The target is a DUF4160 domain-containing protein from Desulfovibrionaceae, possibly a single domain of it.

Target sequence: MGTIKRFGKVRLAVFGGEHGRAHFHLAGPGFQCSLDLETLEMLASDAPPAVLRQVREWARANHDVIMAAWEEWNE

Starting antibody Fv, with heavy (HC) and light (LC) chains each numbered sequentially: VH: EVQLVESGGGLVQPGKSLKLSCEASGFTFSIYDMHWVRQAPGRGLESVAYISSDGSTTKYADAVKGRFTVSRDNAKNLLFLQMNILKSEDTAMYYCARYFDTLDYWGQGTMVTVSS VL: DIQMTQSPSSLPASLGDRVTINCQASQDISDGLNWYQQKPGKAPKLLIYYADLLQDGVPSRFSGSGSGRDSSFTISSLESEDIGSYYCQQKYTLPVTFGPGTKLEIK

The two are predicted to dock like this:
């Protein structure tokens, strides 16, 4: 599946072959991290706070899009 | 500082077993997935084993399936590779590498030579 | 599993040259591609992630591009410290796989 949404140079992505709790990946200049799909809590690493606010707002509004990608590639 | 130190390599005869260890320090080991990546002399890189941060998911290259087992002890910051039924084609430098979308930190490697 | 190829396998070049290494995947991998440099006797070092994002501490003469099946890696002006082998690696799906590598040498 790969990148499903861009916020400038920031990518929101879902990758295949992963297991465990449903999550997605963020990457941009100088950072990479992952967030829990349901709670939107940071699972690993770090990201700029402004990016996290923007991404969390979009992810709440688009939970079904992200979950569909996760289910297609990881369930 | 992030450090990964492999150990347990050596010379071993075909058909025998060897267990590699990797000791992690300088970061929260339990939140990172890990890979074992090998490189045969003069050859390219191959990820032979993957293990998720909590140990619940493992993946293997086809060439080692059924012979190698990756495991981890998060309380002790240790990653392991149990290598059984070793073959000459398993001869390589074995690296442990921390994974989060990229393999951003690698150990210095431990050499495994399988020869009669 | 996703198979990765690279071209060329060996690349002799002169200092100051612009060099380009190509990487191809057996299926669409979007921008799920990383590039690594390996100097002789050393572990690999991450240069580029998500096809075109430069890792911190990596000189700006390095760049990457591509999406889908085809990606490329470019050094805009070769320096002597850039000698080594270069590997692409897909992260689109587990298990991750590497290209066979490109050996960059001064001619």
């Amino acid at each position: 599946m790969g990148t499903i949404k861009r916020f400038g140079k920031v990518r929101l992505a879902v990758f295949g072959g992963e297991h465990g709790r449903a999550h997605f990946h963020l990457a941009g200049p100088g950072f990479q991290c992952s967030l829990d799909l349901e709670t939107l809590e940071m699972l690993a690493s770090d990201a700029p706070p402004a990016v996290l606010r923007q991404v969390r707002e979009w992810a709440r509004a688009n939970h079904d899009v992200i979950m569909a990608a996760w289910e297609e590639w990881n369930e | 500082e992030v450090q990964l130190v492999e150990s347990g390599g050596g010379l071993v005869q075909p058909g025998k077993s060897l267990k590699l260890s990797c000791e992690a320090s300088g970061f929260t080991f339990s939140i990172y997935d890990m890979h074992w990546v090998r490189q045969a002399p003069g050859r390219g890189l191959e990820s032979v084993a993957y293990i998720s941060s909590d140990g619940s998911t493992t993946k293997y290259a086809d060439a080692v399936k059924g012979r190698f087992t990756v495991s981890r002890d998060n309380a002790k910051n240790l990653l392991f590779l149990q290598m059984n039924i070793l073959k000459s084609e398993d001869t390589a430098m074995y690296y442990c590498a921390r994974y989060f979308d990229t393999l951003d930190y690698w150990g210095q490697g431990t050499m495994v030579t399988v020869s009669s | 599993d996703i198979q990765m190829t690279q071209s060329p396998s060996s690349l002799p070049a002169s200092l100051g040259d612009r060099v380009t290494i190509n990487c191809q995947a057996s299926q669409d991998i979007s921008d799920g591609l990383n590039w690594y440099q390996q100097k002789p006797g050393k572990a690999p070092k991450l240069l580029i992630y998500y096809a075109d994002l430069l890792q911190d501490g990596v000189p700006s003469r390095f760049s990457g591009s591509g999406s889908g099946r085809d990606s490329s890696f470019t050094i805009s002006s070769l320096e002597s410290e850039d000698i080594g082998s270069y590997y692409c690696q897909q992260k689109y799906t587990l298990p991750v796989t590497f290209g066979p590598g490109t050996k960059l040498e001064i001619k």

All structures and binding effects described here are computed predictions, not measurements.

## Variant 1: LC Y50L

Problem: LC Tyr50, in CDR-L2, packs against the target's Arg11, Phe15 and Ala27. Can Y50L do the same job?

Solution: The variant ranks far worse than the starting design, which remains the running best. No reliable binding pose emerges. Leucine probably lacks the broad, flat face needed to cover this patch of strand and loop.

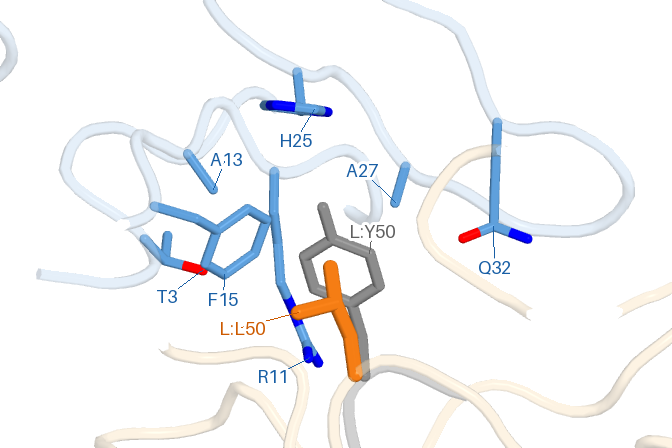
LC Y50L (old side chain gray, new orange) is shown with target residues in blue, including Arg11, Phe15 and Ala27. Throughout, dashed lines are the polar contacts of just the one model drawn; the discussion ignores those that don't recur across predictions.

## Variant 2: LC D52S, D56N and Y92R

Problem: LC Asp52 forms a salt bridge with target Arg11, and LC Asp56 grazes target Gly30. LC Tyr92 packs against target Met1, Gly2 and Trp73 and hydrogen-bonds to the Met1 and Gly16 backbones. What do D52S, D56N and Y92R do together?

Solution: The predicted effect is strongly negative, and the complex cannot be modelled with confidence. Losing a salt bridge and an aromatic ring could both matter, but their effects cannot be separated.

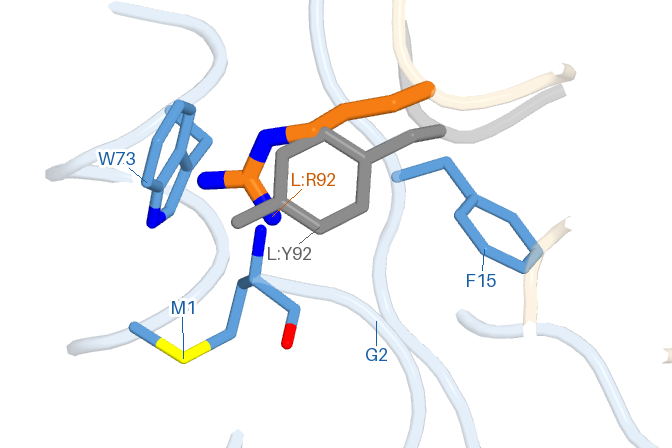
LC Y92R, laid onto the earlier design's pose, is shown near target Met1, Gly2 and Trp73.

## Variant 3: HC I31S, F100S and D101A

Problem: HC Ile31 brushes target Leu43 and Ala44. In CDR-H3, HC Phe100 lies against target Gln32, Cys33, Ser34, Ala44 and Ser45, while HC Asp101 hydrogen-bonds to target His25. How do I31S, F100S and D101A fare?

Solution: The variant ranks better and becomes the running best. HC Ser31 hydrogen-bonds to the target's Leu43 backbone and packs on Ala44, HC Ser100 makes only glancing contacts, and HC Ala101 rests on target His25. HC Tyr32 now reaches target Ala44, and HC Thr102 bonds to target Gln32. Trimming may let the loops settle closer, though no single change can be credited.

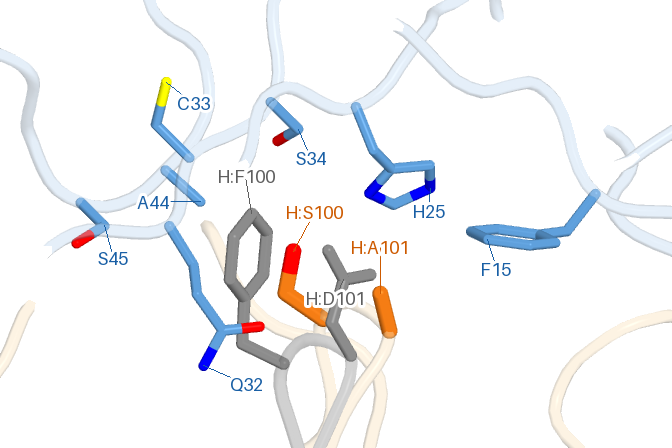
HC F100S and D101A are shown with target His25, Gln32, Cys33 and Ala44.

## Variant 4: HC Y99R and S100K

Problem: HC Tyr99 just reaches target Glu18, and HC Ser100 skims target His25, Gln32, Ser34 and Ala44. What follows from adding positive charge with Y99R and S100K?

Solution: The variant is predicted to bind much more weakly. HC Arg99 forms a salt bridge with target Glu18, and HC Lys100 lies against target Gln32 and Ser45, but HC Ser31 and Tyr32 lose their hold on target Leu43 and Ala44. The long side chains may push CDR-H1 away.

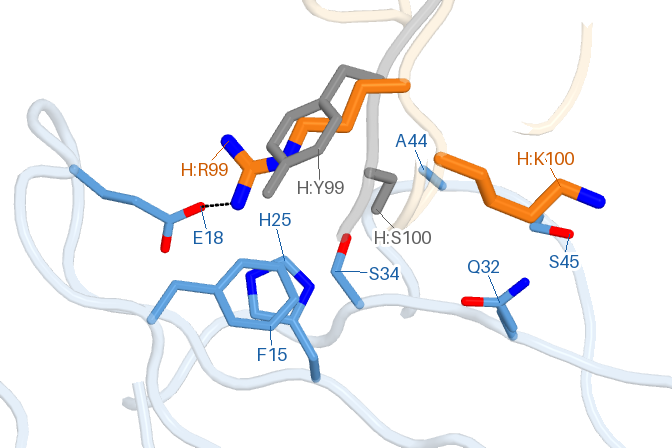
HC Y99R and S100K are shown with target Glu18, Gln32 and Ser45.

## Variant 5: HC Y32V

Problem: HC Tyr32, in CDR-H1, packs against target Ala44. Is Y32V tolerated?

Solution: This change is predicted to be strongly deleterious. Valine makes no lasting contact, and neighbouring HC Ser31 also lets go of target Leu43 and Ala44. A short, branched side chain probably supports this loop less well than a ring.

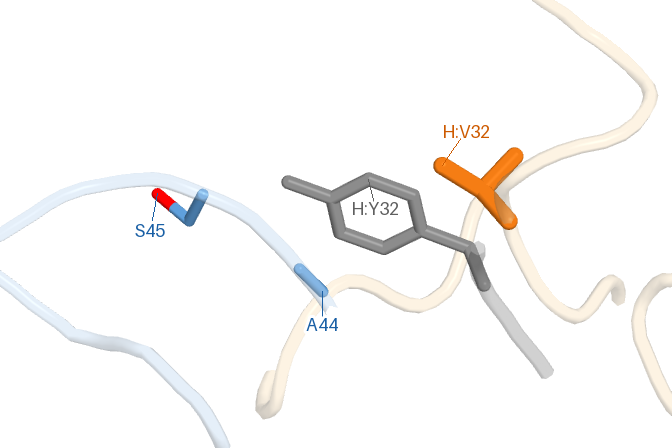
HC Y32V is shown beside target Ala44 and Ser45.

## Variant 6: LC D56N

Problem: LC Asp56 has only a faint contact with target Gly30. What does D56N do alone?

Solution: It is predicted to be neutral and is not kept. Asparagine packs against target Gly30 and hydrogen-bonds to its backbone, but this peripheral contact apparently adds little. The result points toward LC D52S, Y92R or both as the trouble in variant 2.

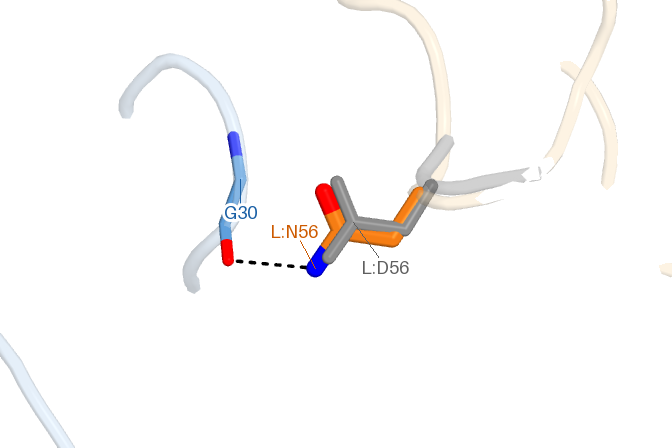
LC D56N is shown beside target Gly30.

## Variant 7: HC T57H and A101H

Problem: HC Thr57, in CDR-H2, rests on target His19, and HC Ala101 on target His25. How do T57H and A101H compare?

Solution: The pair underperforms by a wide margin in silico. Both histidines keep the old contacts, with HC His57 adding target Gly17 and HC His101 adding target Phe15. Yet HC Ser31 and Tyr32 again part from target Leu43 and Ala44, suggesting that extra bulk shifts the heavy chain.

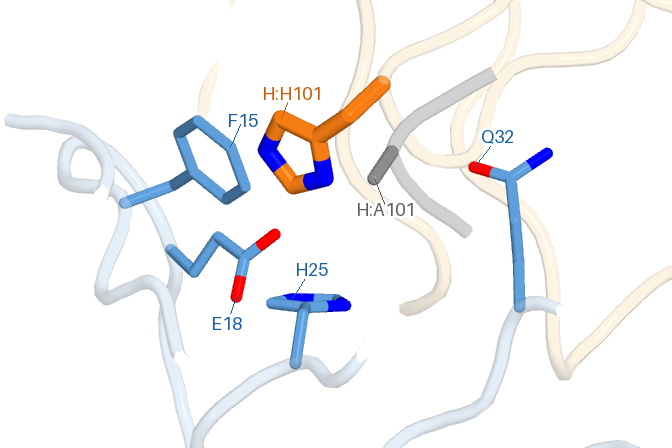
HC A101H is shown with target Phe15 and His25.

## Variant 8: LC Y50W and K91H

Problem: LC Tyr50 now covers target Arg11, Ala13, Phe15 and Ala27, with a backbone hydrogen bond to Arg11. LC Lys91 packs against target Phe15. What do Y50W and K91H bring?

Solution: The variant is predicted to bind more tightly, and both changes enter the running best. LC Trp50 keeps tyrosine's contacts and extends to target His25, Leu26 and Gln32, while LC His91 stays on target Phe15. HC Tyr32 gains a bond to the target's Ser45 backbone, and HC Ser100 replaces HC Thr102 in bonding to target Gln32. The larger indole plausibly covers the strands better, although neither change is tested alone.

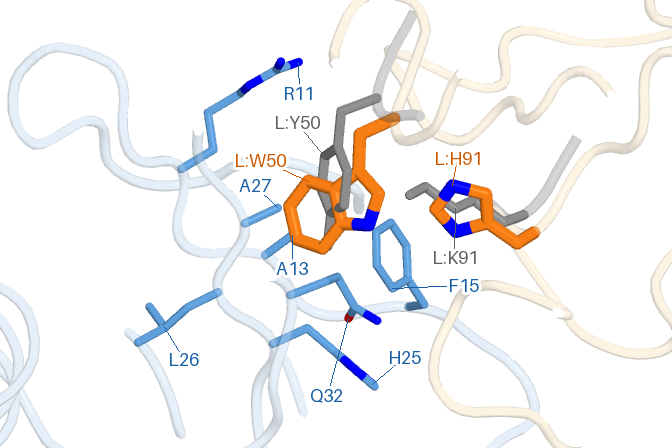
LC Y50W and K91H are shown with target Arg11, Phe15, His25 and Ala27.

## Variant 9: HC T102K

Problem: HC Thr102 now only grazes target Gln32. What is the effect of T102K?

Solution: The variant ranks worse. Lysine likewise makes scant contact with target Gln32, and LC Tyr49 loses its packing on target Ala27. These small shifts do not clearly explain the result.

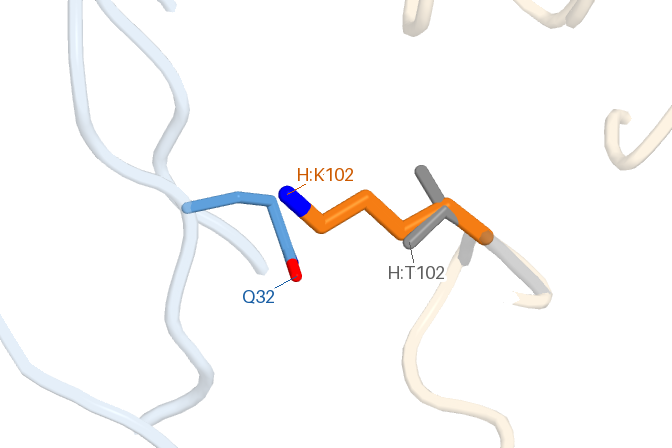
HC T102K is shown near target Gln32.

## Variant 10: HC Y32T and LC S30L

Problem: HC Tyr32 packs on target Ala44 and bonds to the Ser45 backbone. LC Ser30 lightly touches target Met1, Gly2 and Thr3. How does Y32T with S30L perform?

Solution: The predicted effect is strongly negative, with no dependable pose. Threonine resembles the valine of variant 5, so the lost ring is a likely contributor. Leucine might also crowd the target's N-terminus.

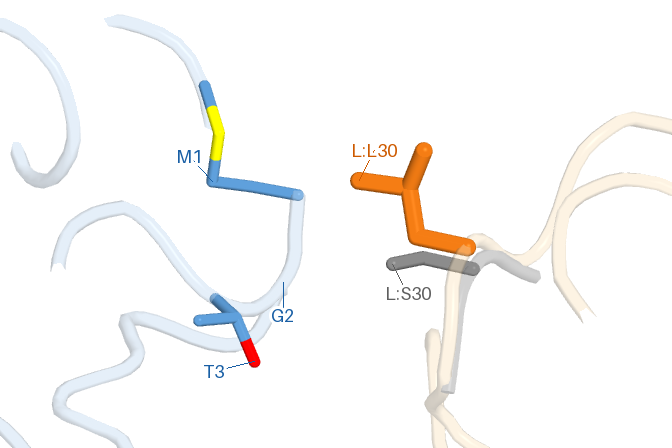
LC S30L is shown near target Met1, Gly2 and Thr3.

## Variant 11: LC D52L and D56R

Problem: LC Asp52 pairs with target Arg11, while LC Asp56 sits at the margin by target Gly30. What happens with D52L and D56R?

Solution: The variant underperforms in silico. LC Leu52 touches target Arg11 but cannot balance its charge, and LC Arg56 bonds to the target's Gly30 backbone. LC Trp50 and Leu53 lose packing on target Gln32 and Arg11, respectively. The missing salt bridge is the likeliest cause, though it is not isolated.

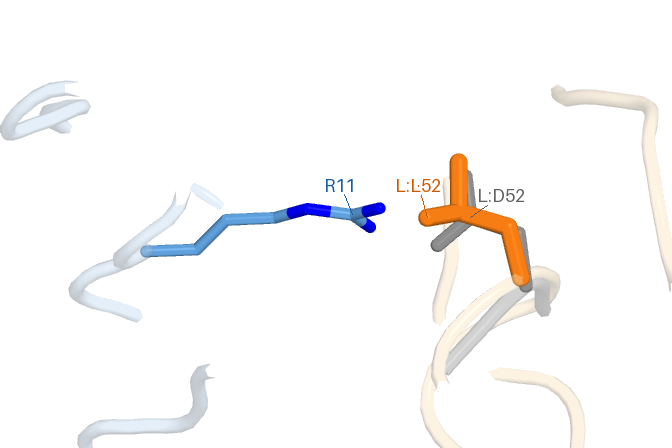
LC D52L is shown beside target Arg11.

## Variant 12: HC S100A, LC S30G and L53A

Problem: HC Ser100 bonds to target Gln32 through its backbone, LC Ser30 skims the target's N-terminus, and LC Leu53 packs against target Arg11, Ala27 and Gly28. What do S100A, S30G and L53A do?

Solution: The variant ranks far worse, and its placement on the target is uncertain. Shortening LC Leu53 removes the most packing and may leave a gap, but the other changes could contribute.

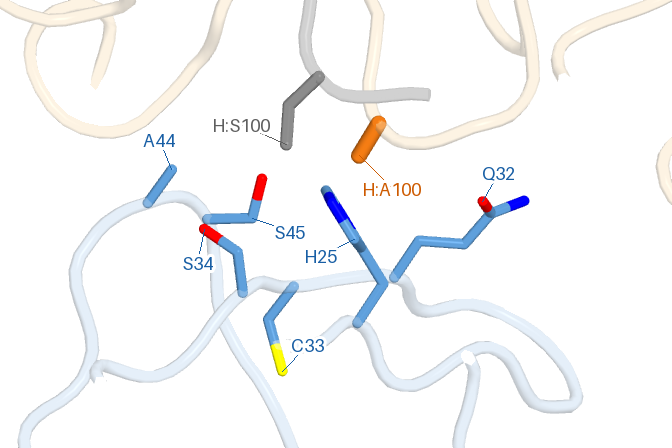
HC S100A is shown near target Gln32, Cys33 and Ala44.

## Variant 13: HC S100L

Problem: HC Ser100 still relies on its backbone bond to target Gln32. How does S100L compare?

Solution: This change is predicted to be beneficial and joins the running best. Leucine packs against target Cys33 and Ala44. HC Ser31 regains target Ala44, and HC Thr102 and LC Trp50 hydrogen-bond to target Gln32, although HC Tyr32 loses its packing and hydrogen bond. Leucine probably fills a nonpolar nook that serine leaves empty, without lysine's charge or phenylalanine's bulk.

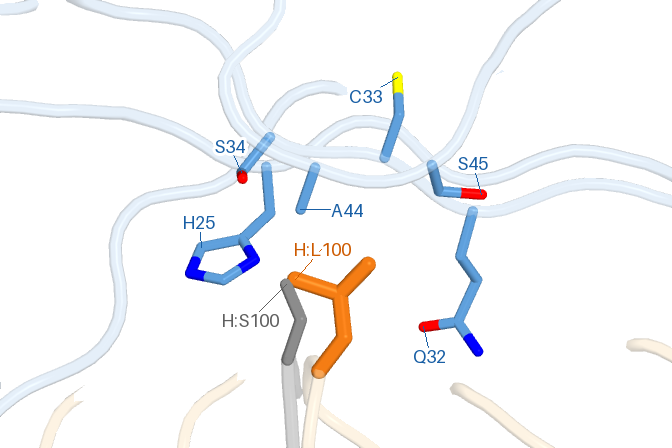
HC S100L is shown with target Gln32, Cys33 and Ala44.

## Variant 14: LC Y49W and Y92L

Problem: LC Tyr49, a framework residue, packs on target Ala27 and Gln32 and hydrogen-bonds to the Gly28, Gly30 and Phe31 backbones. LC Tyr92 retains its contacts with target Met1, Gly2, Gly16 and Trp73. How do Y49W and Y92L fare?

Solution: The variant is predicted to bind more weakly. LC Trp49 packs on target Ala27, Phe31 and Gln32 but forms none of those bonds. LC Leu92 loses target Gly2 and the bond to Met1. HC Leu100 gains contact with target Gln32, but this apparently cannot make up for the two lost tyrosine hydroxyls.

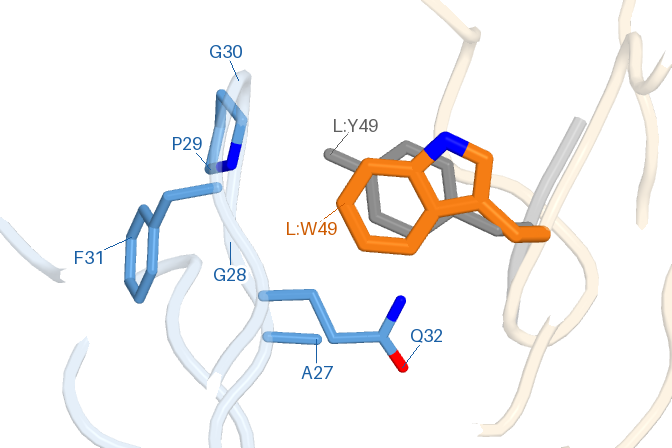
LC Y49W is shown with the target stretch from Ala27 to Gln32.

## Variant 15: LC L53I, Y92K and L94A

Problem: LC Leu53 touches target Arg11, Ala27, Gly28 and Pro29, and LC Tyr92 lies on target Met1, Gly2 and Trp73, bonding to Met1. LC Leu94 packs on target Gly17 and Glu18. What do L53I, Y92K and L94A yield?

Solution: The predicted effect is negative. LC Ile53 misses target Pro29, LC Lys92 loses the bond to target Met1, and LC Ala94 falls short of target Glu18. CDR-L3's backbone bonds to target Gly16 survive, so several small side-chain losses may be adding up.

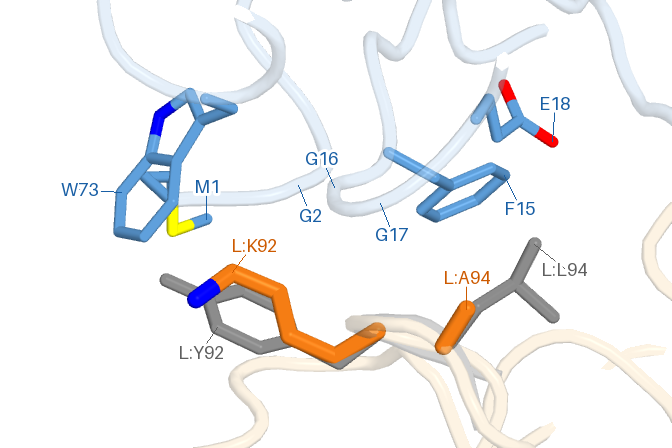
LC Y92K and L94A are shown with target Met1, Gly16, Glu18 and Trp73.

## Variant 16: LC L53E

Problem: LC Leu53 sits between target Arg11 and the Ala27 to Pro29 stretch. How does L53E behave so close to an arginine?

Solution: The variant ranks far worse and gives no trustworthy pose. Despite the nearby positive charge, the site seems to need nonpolar packing, and burying a carboxylate there is probably costly.

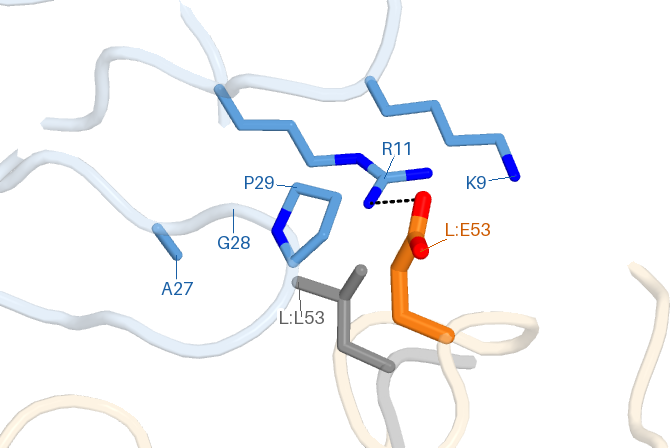
LC L53E is shown with target Lys9, Arg11, Ala27 and Pro29.

## Variant 17: HC Y32H

Problem: HC Tyr32 now makes only slight contact with target Ser45. What does Y32H do?

Solution: It is predicted to be neutral and is not carried forward. Histidine brushes target Ala44 and Ser45, while LC Tyr49 loses its bond to target Phe31. A flat ring may be enough to support CDR-H1, although valine and threonine were tried in earlier backgrounds.

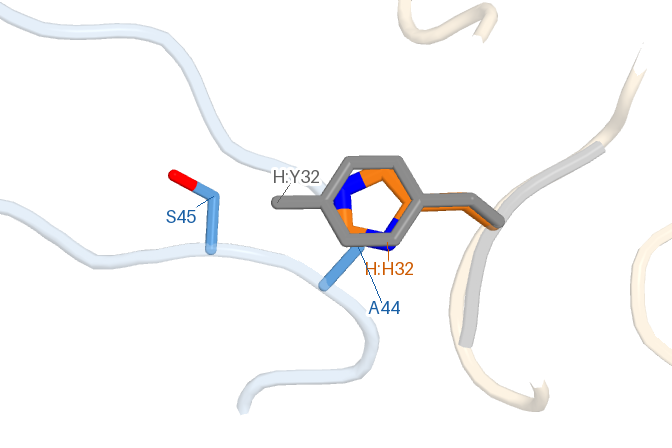
HC Y32H is shown beside target Ala44 and Ser45.

## What the target wants

The best design overall is variant 13, which ranks far better than the start and has a confidently predicted interface. It carries HC I31S, F100L and D101A with LC Y50W and K91H.

Final sequence: VH: EVQLVESGGGLVQPGKSLKLSCEASGFTFSSYDMHWVRQAPGRGLESVAYISSDGSTTKYADAVKGRFTVSRDNAKNLLFLQMNILKSEDTAMYYCARYLATLDYWGQGTMVTVSS VL: DIQMTQSPSSLPASLGDRVTINCQASQDISDGLNWYQQKPGKAPKLLIYWADLLQDGVPSRFSGSGSGRDSSFTISSLESEDIGSYYCQQHYTLPVTFGPGTKLEIK

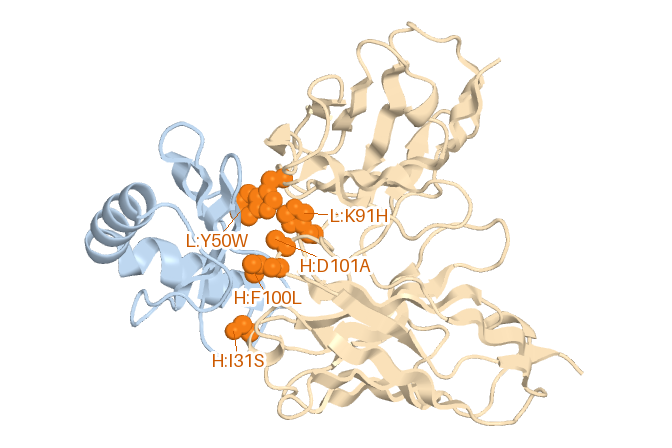
The final complex is shown with the target pale blue, the binder pale orange and side chains that differ from the start as orange spheres.

The predictions favor a light chain anchored by a large aromatic at LC 50, spanning the target surface around Arg11, Phe15 and Ala27. Beside it, they favor tyrosine at LC 49 for backbone hydrogen bonds, aspartate at LC 52 for target Arg11, and leucine at LC 53. In CDR-L3, the favored residues are histidine at LC 91 against target Phe15, tyrosine at LC 92 against target Met1 and Trp73, and leucine at LC 94. Much of this evidence comes from combined changes.

On the heavy chain, the predictions favor leucine at HC 100 against target Cys33 and Ala44, small residues at HC 31 and 101, threonine at HC 102 for target Gln32, and a ring at HC 32.

They disfavor leucine at LC 50, negative charge at LC 53, short branched residues at HC 32 and added positive charge in CDR-H3. New contacts are no guarantee of a predicted gain, especially when they come at the expense of CDR-H1's hold near target Ala44.